Fitting a nanobody to MinC

How does a binder grip a surface where greasy side chains sit beside charged ones? The site here, on the septum site-determining protein MinC from Burkholderiaceae, mixes leucines, isoleucines and tyrosines with glutamates, an arginine and histidines. Covering the first group sheds water favorably, while burying the polar groups can be costly unless they find partners. The structures and binding effects that follow, however plausible, are computed and have not been measured.

The target sequence: MAPEQASEPVPVSNQPGGQTLVIDRPLRSGQQIYAKGDLVVLAPVSHGAEIIAEGNIHIYAPLRGRALAGVHGNHDARIFCTCLEPELISIAGIYRTTENPLPADVLGKAVQIRLEEEKLMIEPLRLT

The starting nanobody: EVQLVESGGGLVQAGGSLRLSCVASGIKIKDNMMAWYRQPPGNERDWVATIFLEYIFYADSVKGRFTVSRDNAKNTLYLQMNSLEPEDTATYYCWDARRQIWGQGTLVTVSS

Modelled complex:
Amino acid sequence: MAPEQASEPVPVSNQPGGQTLVIDRPLRSGQQIYAKGDLVVLAPVSHGAEIIAEGNIHIYAPLRGRALAGVHGNHDARIFCTCLEPELISIAGIYRTTENPLPADVLGKAVQIRLEEEKLMIEPLRLT
Amino acid sequence: EVQLVESGGGLVQAGGSLRLSCVASGIKIKDNMMAWYRQPPGNERDWVATIFLEYIFYADSVKGRFTVSRDNAKNTLYLQMNSLEPEDTATYYCWDARRQIWGQGTLVTVSS
Repeated sequence: MAPEQASEPVPVSNQPGGQTLVIDRPLRSGQQIYAKGDLVVLAPVSHGAEIIAEGNIHIYAPLRGRALAGVHGNHDARIFCTCLEPELISIAGIYRTTENPLPADVLGKAVQIRLEEEKLMIEPLRLT
Repeated sequence: EVQLVESGGGLVQAGGSLRLSCVASGIKIKDNMMAWYRQPPGNERDWVATIFLEYIFYADSVKGRFTVSRDNAKNTLYLQMNSLEPEDTATYYCWDARRQIWGQGTLVTVSS
């Protein structure tokens, strides 16, 4: 689907698979966002909401729903989140749910999530 | 130890249909992100479709014409290709995201 969502003009497109999609409204249960490139979310992602990107995902708000980055096997994709409380996180099909609870040093914290080999690494961010 | 074997390719006239199969061993396709890619002659591999958990994604060029499915009992991934066009001519590859393993490919040729 060539630029169905393309609006004129697209000032910068330097992301894998498409331009960066920015969402600045809260996402509620049942809502799903799909980005062909990177995704930036500036508002809370509630339980039952899903954000999905072929590239990286940046969430400057609480993540309480599902976040799926690198969704065609991009192992280099990352998820950045300022308050990590997710139902599910995934990079390139390697995923973690609430059945495997997050440790206290990352739950509700600012984190970076990346793959190292076949494991999700969840690392605190040191924000000023 | 992980192997993916594609089959079902062949020659078909434009407007026709084919069903490709990818039999997996060493992994369970129901638990893994699996994808179909294609490589047109003389070109790079292009993404076609991905299946992961309840999610299925298609490239814009194949939406509405191609359908991905799984048979978990046979550990087999399928690509049903309908309304084929000459531009669909390519070698089709099955791909496992976790171990980044490719199958050998199966050639599809669509004649006008």

Residues are numbered sequentially along each chain, without an antibody numbering scheme. Every edit is to the binder, and each trial is built on and compared with the best design so far, called the reference.

The first trial changes aspartate 31 to asparagine and glutamine 100 to lysine. Asp31, in CDR1, has no steady contact, while Gln100, in CDR3, rests against the target's His75. After these edits, the predicted affinity is higher. Asn31 grazes the target's Tyr95, Lys100 stays against His75, and the binder's Arg98 picks up the target's Ile94. A more positive binder may suit the site's glutamates, but neither edit can be credited alone. Both are carried into the new reference.

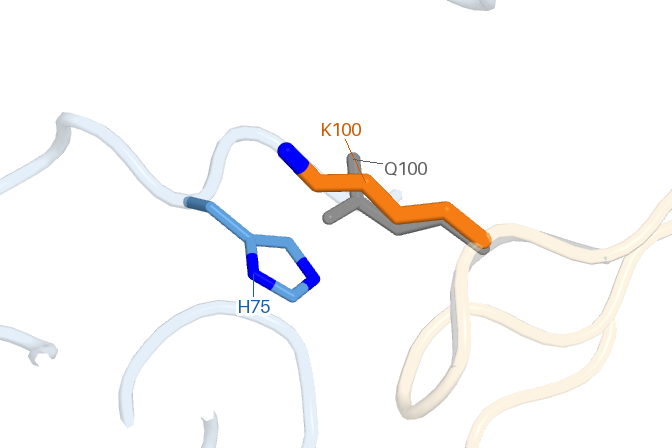
Glutamine 100 to lysine beside His75, with the old side chain gray, the new one orange and target residues blue. Throughout, dashed lines are the polar contacts of just the one model drawn; a bond that most other predictions lack is treated as absent in the text.

Trial 2 changes phenylalanine 57 to isoleucine in CDR2, where the ring lies against the target's Tyr34, Ile52 and His72. Carrying this edit, the binder is predicted to be greatly impaired. The pose shifts, and Ile57 touches the target's Gln32 and Ile52 but neither Tyr34 nor His72. A branched chain probably cannot span what the flat ring covers.

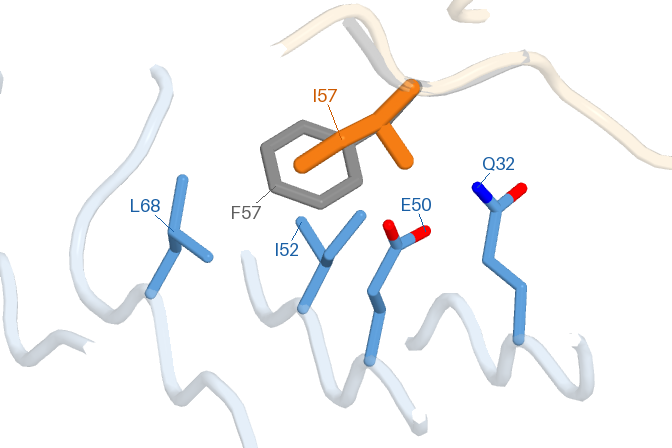
Phenylalanine 57 to isoleucine near the target's Gln32, Glu50, Ile52 and Leu68.

Trial 3 takes phenylalanine 52 to threonine. This CDR2 ring covers the target's Leu68, Ser90, Gly93 and Tyr95. Set against the reference, the variant is a much weaker binder in the prediction, which finds no reliable placement for it. Glycine leaves room for a ring to approach the target's backbone, and threonine is likely too short to fill that space.

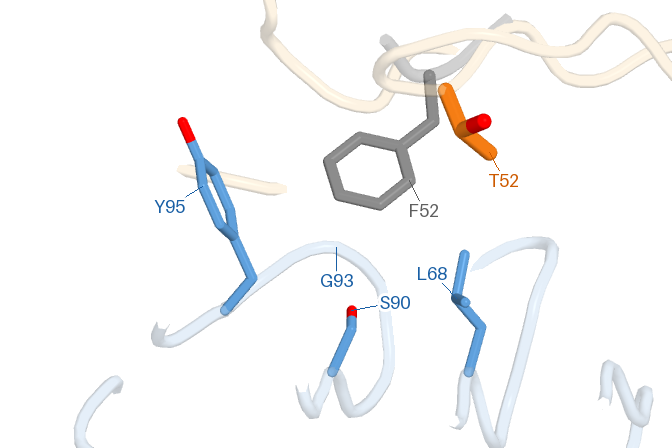
Phenylalanine 52 to threonine, overlaid on the reference pose by the target's Leu68, Ser90, Gly93 and Tyr95.

Trial 4 pairs leucine 53 to methionine with phenylalanine 57 to isoleucine. Leu53, also in CDR2, leans on the target's Tyr95, and Phe57 on Tyr34, Ile52 and His72. For predicted binding, the pair is strongly detrimental, and the complex cannot be modelled with confidence. Ile57 is already costly by itself, so this says little about methionine.

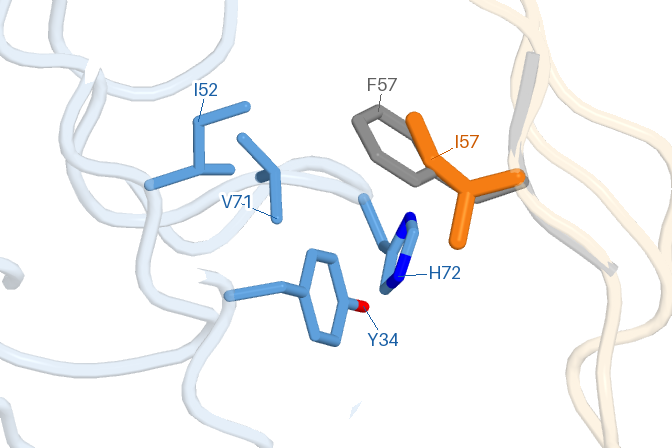
Phenylalanine 57 to isoleucine, overlaid on the reference pose by the target's Tyr34, Ile52, Val71 and His72.

Trial 5 changes phenylalanine 57 to threonine, putting a small alcohol where the ring meets the target's Tyr34, Ile52 and His72. The prediction suggests this may render the binder far less potent. No dependable pose emerges, plausibly because threonine offers little surface to these bulky neighbors.

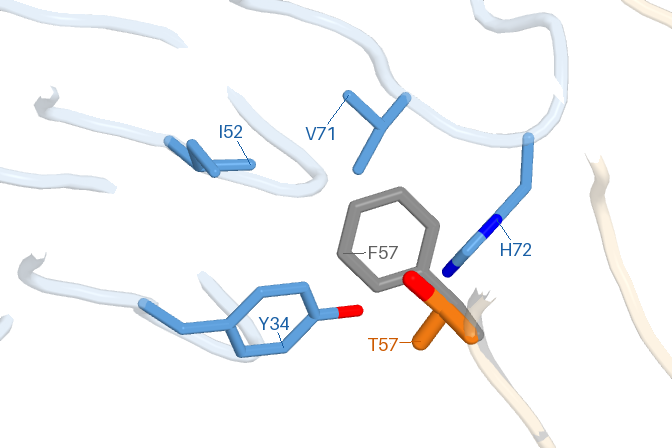
Phenylalanine 57 to threonine, overlaid on the reference pose by the target's Tyr34, Ile52, Val71 and His72.

Trial 6 combines phenylalanine 57 to leucine, at that same patch, with lysine 100 to aspartate, which reverses the charge beside the target's His75. The verdict on predicted affinity is a steep decline from the reference. The binder's position is left uncertain. Losing the ring could explain this, though the charge reversal may contribute.

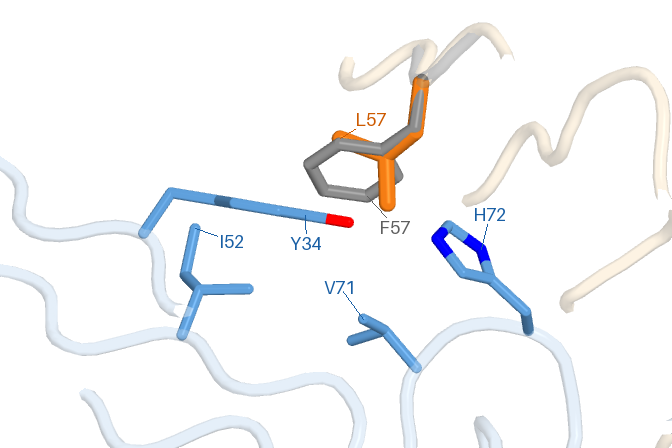
Phenylalanine 57 to leucine, overlaid on the reference pose by the target's Tyr34, Ile52, Val71 and His72.

Trial 7 changes tyrosine 55 to asparagine and alanine 97 to asparagine. Tyr55, in CDR2, hydrogen bonds to the target's Glu50 and Arg66 and lies against Glu50, Ile52 and Leu68. Ala97, in CDR3, bonds through its backbone to the target's His75. After these edits, the computed affinity is much lower. In a shifted pose, Asn55 bonds to the target's Gln32 and Glu50, and Asn97 to the backbone of Ala92. These bonds apparently do not repay the lost packing and a loosened CDR3, though the blame cannot be divided between the edits.

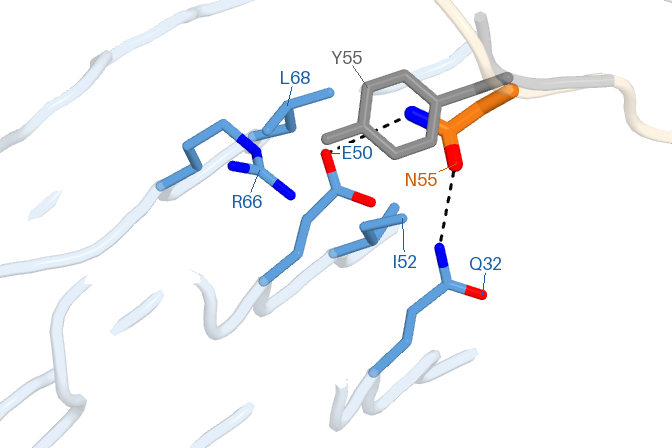
Tyrosine 55 to asparagine among the target's Gln32, Glu50, Ile52, Arg66 and Leu68.

Trial 8 joins phenylalanine 52 to threonine with arginine 98 to serine. Phe52 covers the patch around the target's Gly93, and Arg98 lies along the target's Ile94 and Glu118. Carrying both edits, the binder is expected to be severely impaired, and it has no credible pose. Thr52 does as much alone, so the serine's effect is hidden.

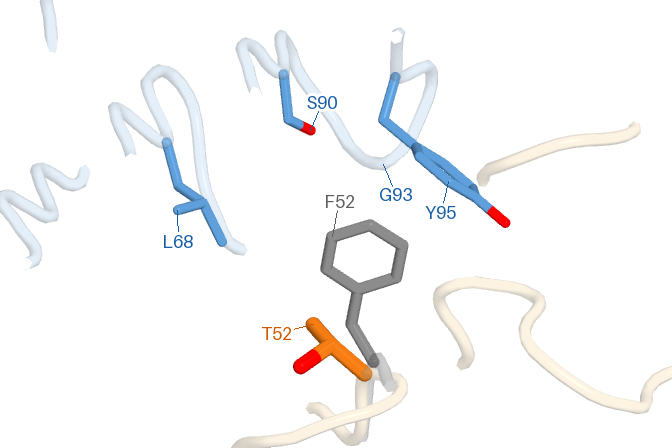
Phenylalanine 52 to threonine, overlaid on the reference pose by the target's Leu68, Ser90, Gly93 and Tyr95.

Trial 9 turns phenylalanine 57 to glutamate, bringing a negative charge to the ring's place by the target's Tyr34, Ile52 and His72. The variant is predicted to be a far weaker binder than the reference. It finds no settled position, likely because the ring's packing is gone and a carboxylate is expensive to bury there.

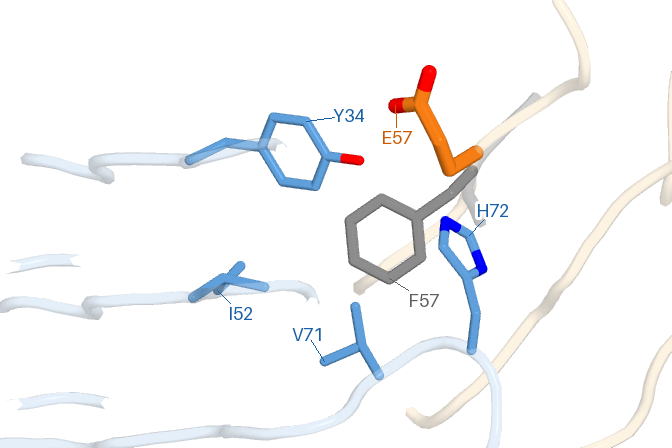
Phenylalanine 57 to glutamate near the target's Tyr34, Ile52, Val71 and His72.

Trial 10 changes leucine 53 to isoleucine, swapping the side chain against the target's Tyr95 for its isomer. For modelled binding, the edit is highly detrimental. The pose moves, Ile53 only brushes the target's Leu88, and the binder's Arg99 loses its salt bridge to the target's Glu118. Branching closer to the backbone may keep the side chain from reaching Tyr95.

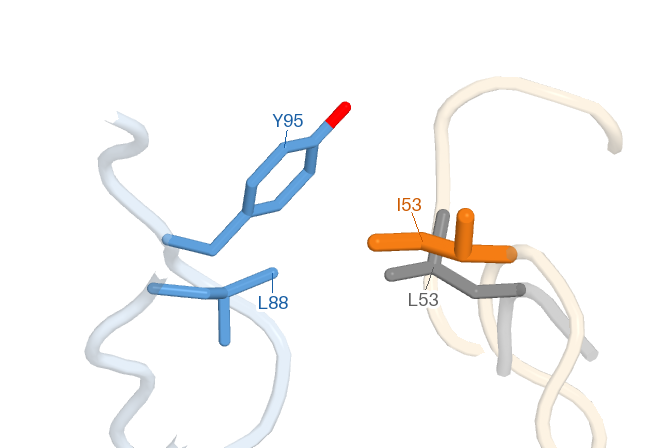
Leucine 53 to isoleucine near the target's Leu88 and Tyr95.

Trial 11 takes tyrosine 55 to aspartate, replacing the ring that bonds to the target's Glu50 and Arg66 and touches Ile52 and Leu68. By prediction, this may leave the binder less potent than the reference. Asp55 forms a salt bridge with Arg66 but sits close to the like-charged Glu50. That repulsion and the missing nonpolar contact probably outweigh the bridge.

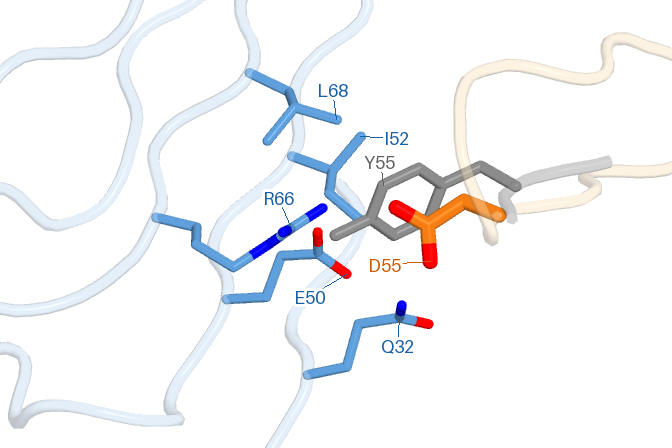
Tyrosine 55 to aspartate among the target's Gln32, Glu50, Ile52, Arg66 and Leu68.

Trial 12 changes arginine 99 to histidine in CDR3, where the arginine makes a salt bridge with the target's Glu118. The computed affinity shows a decline from the reference. His99 scarcely reaches Glu118. Being shorter and mostly uncharged, it is presumably a poor partner for the acid.

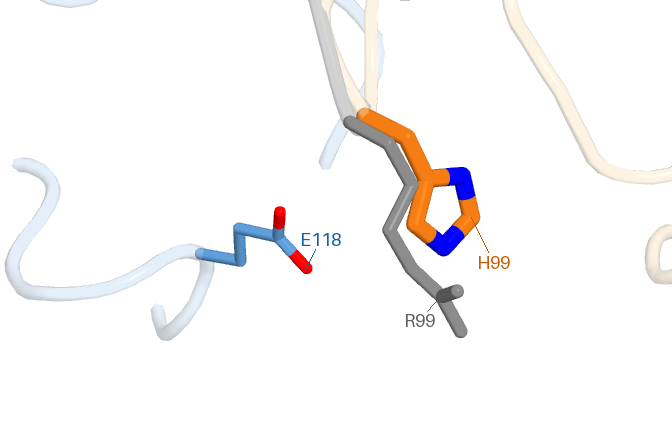
Arginine 99 to histidine beside the target's Glu118.

Trial 13 makes two CDR2 edits, threonine 50 to glycine and phenylalanine 52 to valine. Thr50 touches and hydrogen bonds to the target's His72, and Phe52 spans Leu68, Ser90, Gly93 and Tyr95. After these edits, the predicted affinity is far lower. The binder shifts, Gly50 makes no lasting contact, and Val52 keeps only Tyr95. Both edits remove interface surface, and either could be responsible.

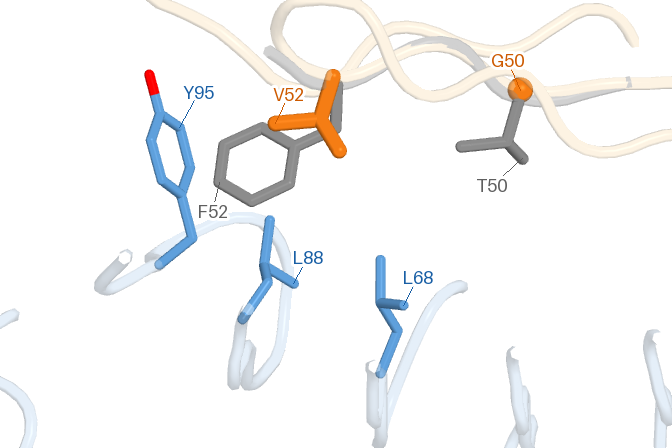
Phenylalanine 52 to valine and threonine 50 to glycine, with the target's Leu68, Leu88 and Tyr95.

Trial 14 changes asparagine 31 to histidine and phenylalanine 57 to lysine. Asn31 just reaches the target's Tyr95, while Phe57 sits on Tyr34, Ile52 and His72. Carrying these edits, the binder is modelled as badly impaired, with no trustworthy pose. Given the earlier results at 57, the lost ring is the likelier cause, though His31 is not tested alone.

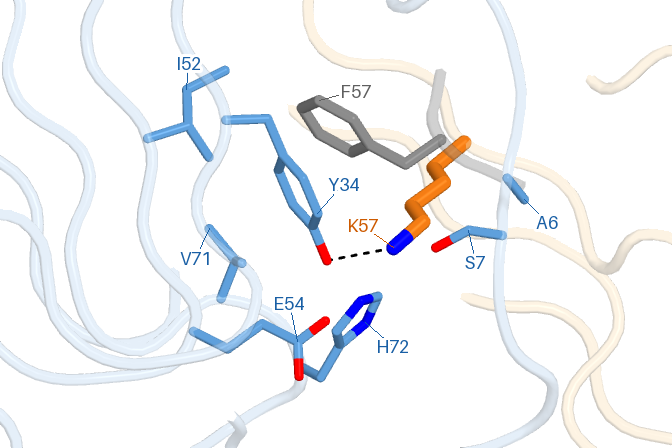
Phenylalanine 57 to lysine, with target residues including Tyr34, Ile52, Val71 and His72.

Trial 15 changes phenylalanine 57 to valine, offering a compact hydrocarbon to the target's Tyr34, Ile52 and His72. Against the reference, the variant is a much weaker predicted binder, and its placement is unresolved. As with isoleucine, being nonpolar seems insufficient without the ring's breadth.

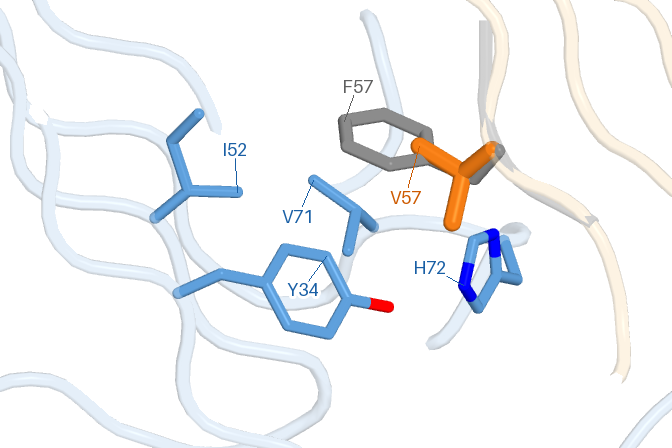
Phenylalanine 57 to valine, overlaid on the reference pose by the target's Tyr34, Ile52, Val71 and His72.

Trial 16 takes threonine 50 to tyrosine, enlarging a residue that touches and bonds to the target's His72. For predicted binding, the edit is very detrimental. Tyr50 contacts the target's Val71 and His72 and hydrogen bonds to both, but the pose shifts. The binder's Phe52 leaves Gly93, and its Met33 leaves His72 and Ala92. The bulky ring may win its own contacts by prying its neighbors away.

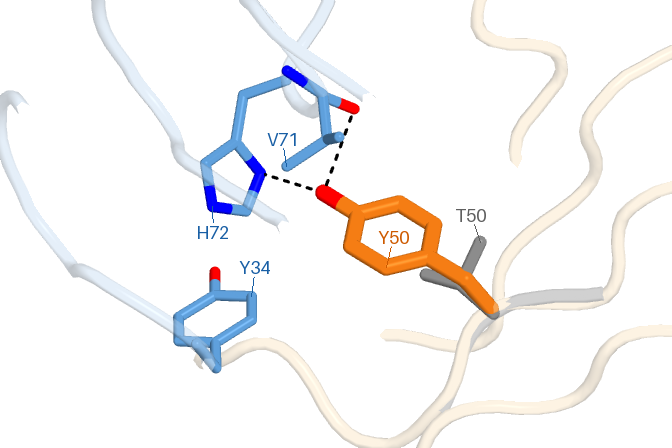
Threonine 50 to tyrosine near the target's Tyr34, Val71 and His72.

Trial 17 changes alanine 97 to serine, adding a hydroxyl to the residue whose backbone bonds to the target's His75. This may make the binder more potent, according to the prediction. Ser97 keeps that bond and adds side-chain bonds to His75 and the backbone of the target's Ala92, while Arg98 gains a salt bridge with Glu118. The hydroxyl seems small enough to reach these partners without displacing the binder. Ser97 joins the reference.

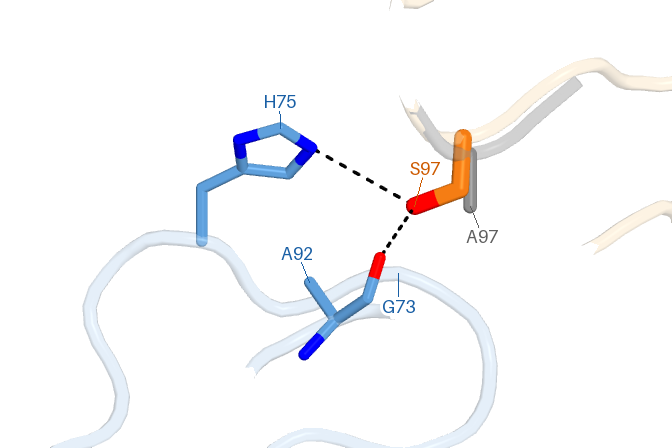
Alanine 97 to serine by the target's Gly73, His75 and Ala92.

Trial 18 changes tyrosine 55 to isoleucine, at the ring that bonds to the target's Glu50 and Arg66 and rests on Ile52 and Leu68. The predicted affinity marks an improvement over the reference. The pose shifts, and Ile55 nestles against Glu50, Arg66, Leu68 and Leu88. The binder's Ile56 gains a backbone bond to the target's Gln32, and its Trp47 meets Tyr34. Together with the asparagine and aspartate variants, this suggests that nonpolar packing matters more here than polar bonds. Ile55 is carried forward.

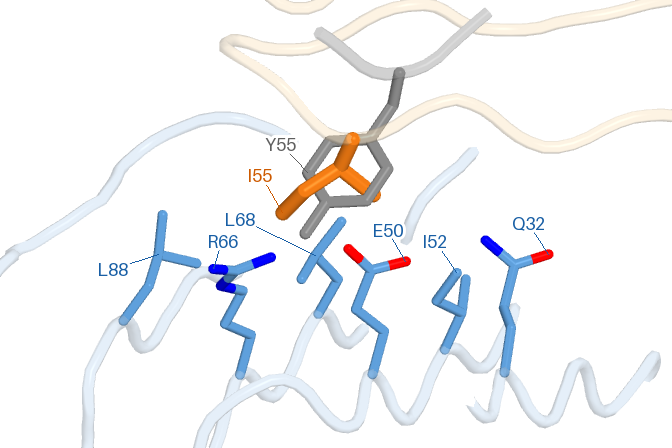
Tyrosine 55 to isoleucine among the target's Gln32, Glu50, Ile52, Arg66, Leu68 and Leu88.

Trial 19 changes asparagine 31 to tryptophan and phenylalanine 52 to tyrosine. Asn31 skims the target's Tyr95, and Phe52 covers Leu68, Ser90, Gly93 and Tyr95. After these edits, the expected affinity is much lower. Trp31 still only grazes Tyr95, while Tyr52 bonds to the backbone of Gly93 and loses Ser90 as the pose shifts. The hydroxyl may crowd a snug site, but tryptophan's share is unknown and the contacts do not fully explain the drop.

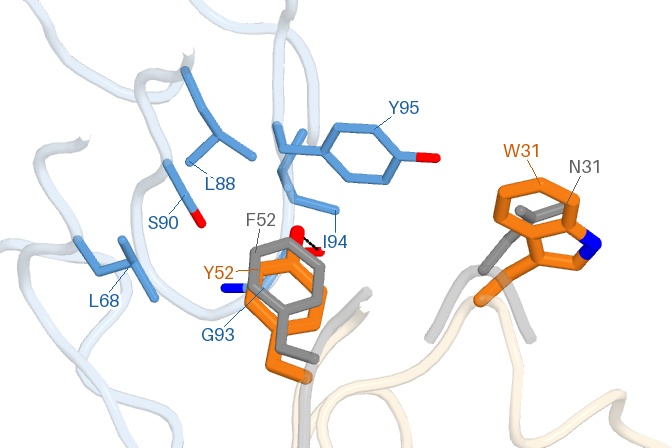
Phenylalanine 52 to tyrosine and asparagine 31 to tryptophan, with target residues including Leu68, Ser90, Gly93 and Tyr95.

The best design overall comes from trial 18 and carries Asn31, Ile55, Ser97 and Lys100. It is predicted to bind far better than the starting nanobody, with a confidently modelled interface.

Its sequence: EVQLVESGGGLVQAGGSLRLSCVASGIKIKNNMMAWYRQPPGNERDWVATIFLEIIFYADSVKGRFTVSRDNAKNTLYLQMNSLEPEDTATYYCWDSRRKIWGQGTLVTVSS

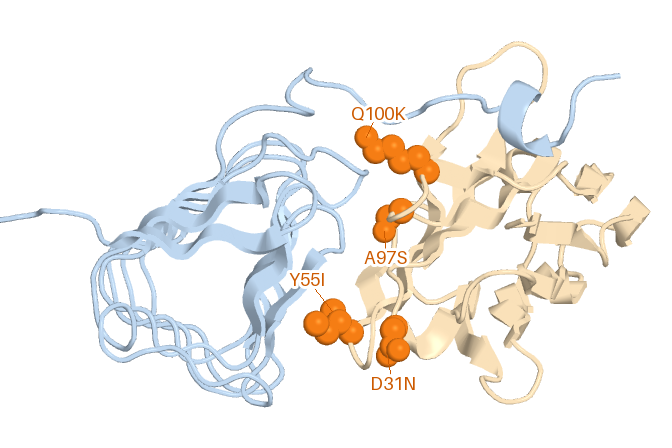
The final complex, with the target pale blue, the binder pale orange and the side chains that differ from the start as orange spheres.

The predictions favor an interface carried by nonpolar residues in CDR2. They call for phenylalanine at 52, over the target's Leu68, Ser90, Gly93 and Tyr95, and at 57, which in the final pose meets Tyr34, Ile52, Leu68 and Val71. They prefer leucine at 53 against Tyr95 and isoleucine at 55 reaching Leu68 and Leu88. Alongside these, the binder's Tyr37, Trp47 and Trp95 surround the target's His72.

In CDR3, they favor arginine near the target's Glu118 and a small serine at 97, although the serine's bonds are not evident in the final pose. They weigh against giving up either phenylalanine, branching near the backbone at 53, a bulky ring at 50 and a short polar or acidic residue at 55. On this surface, a new hydrogen bond or salt bridge looks worthwhile only when the packing around it survives.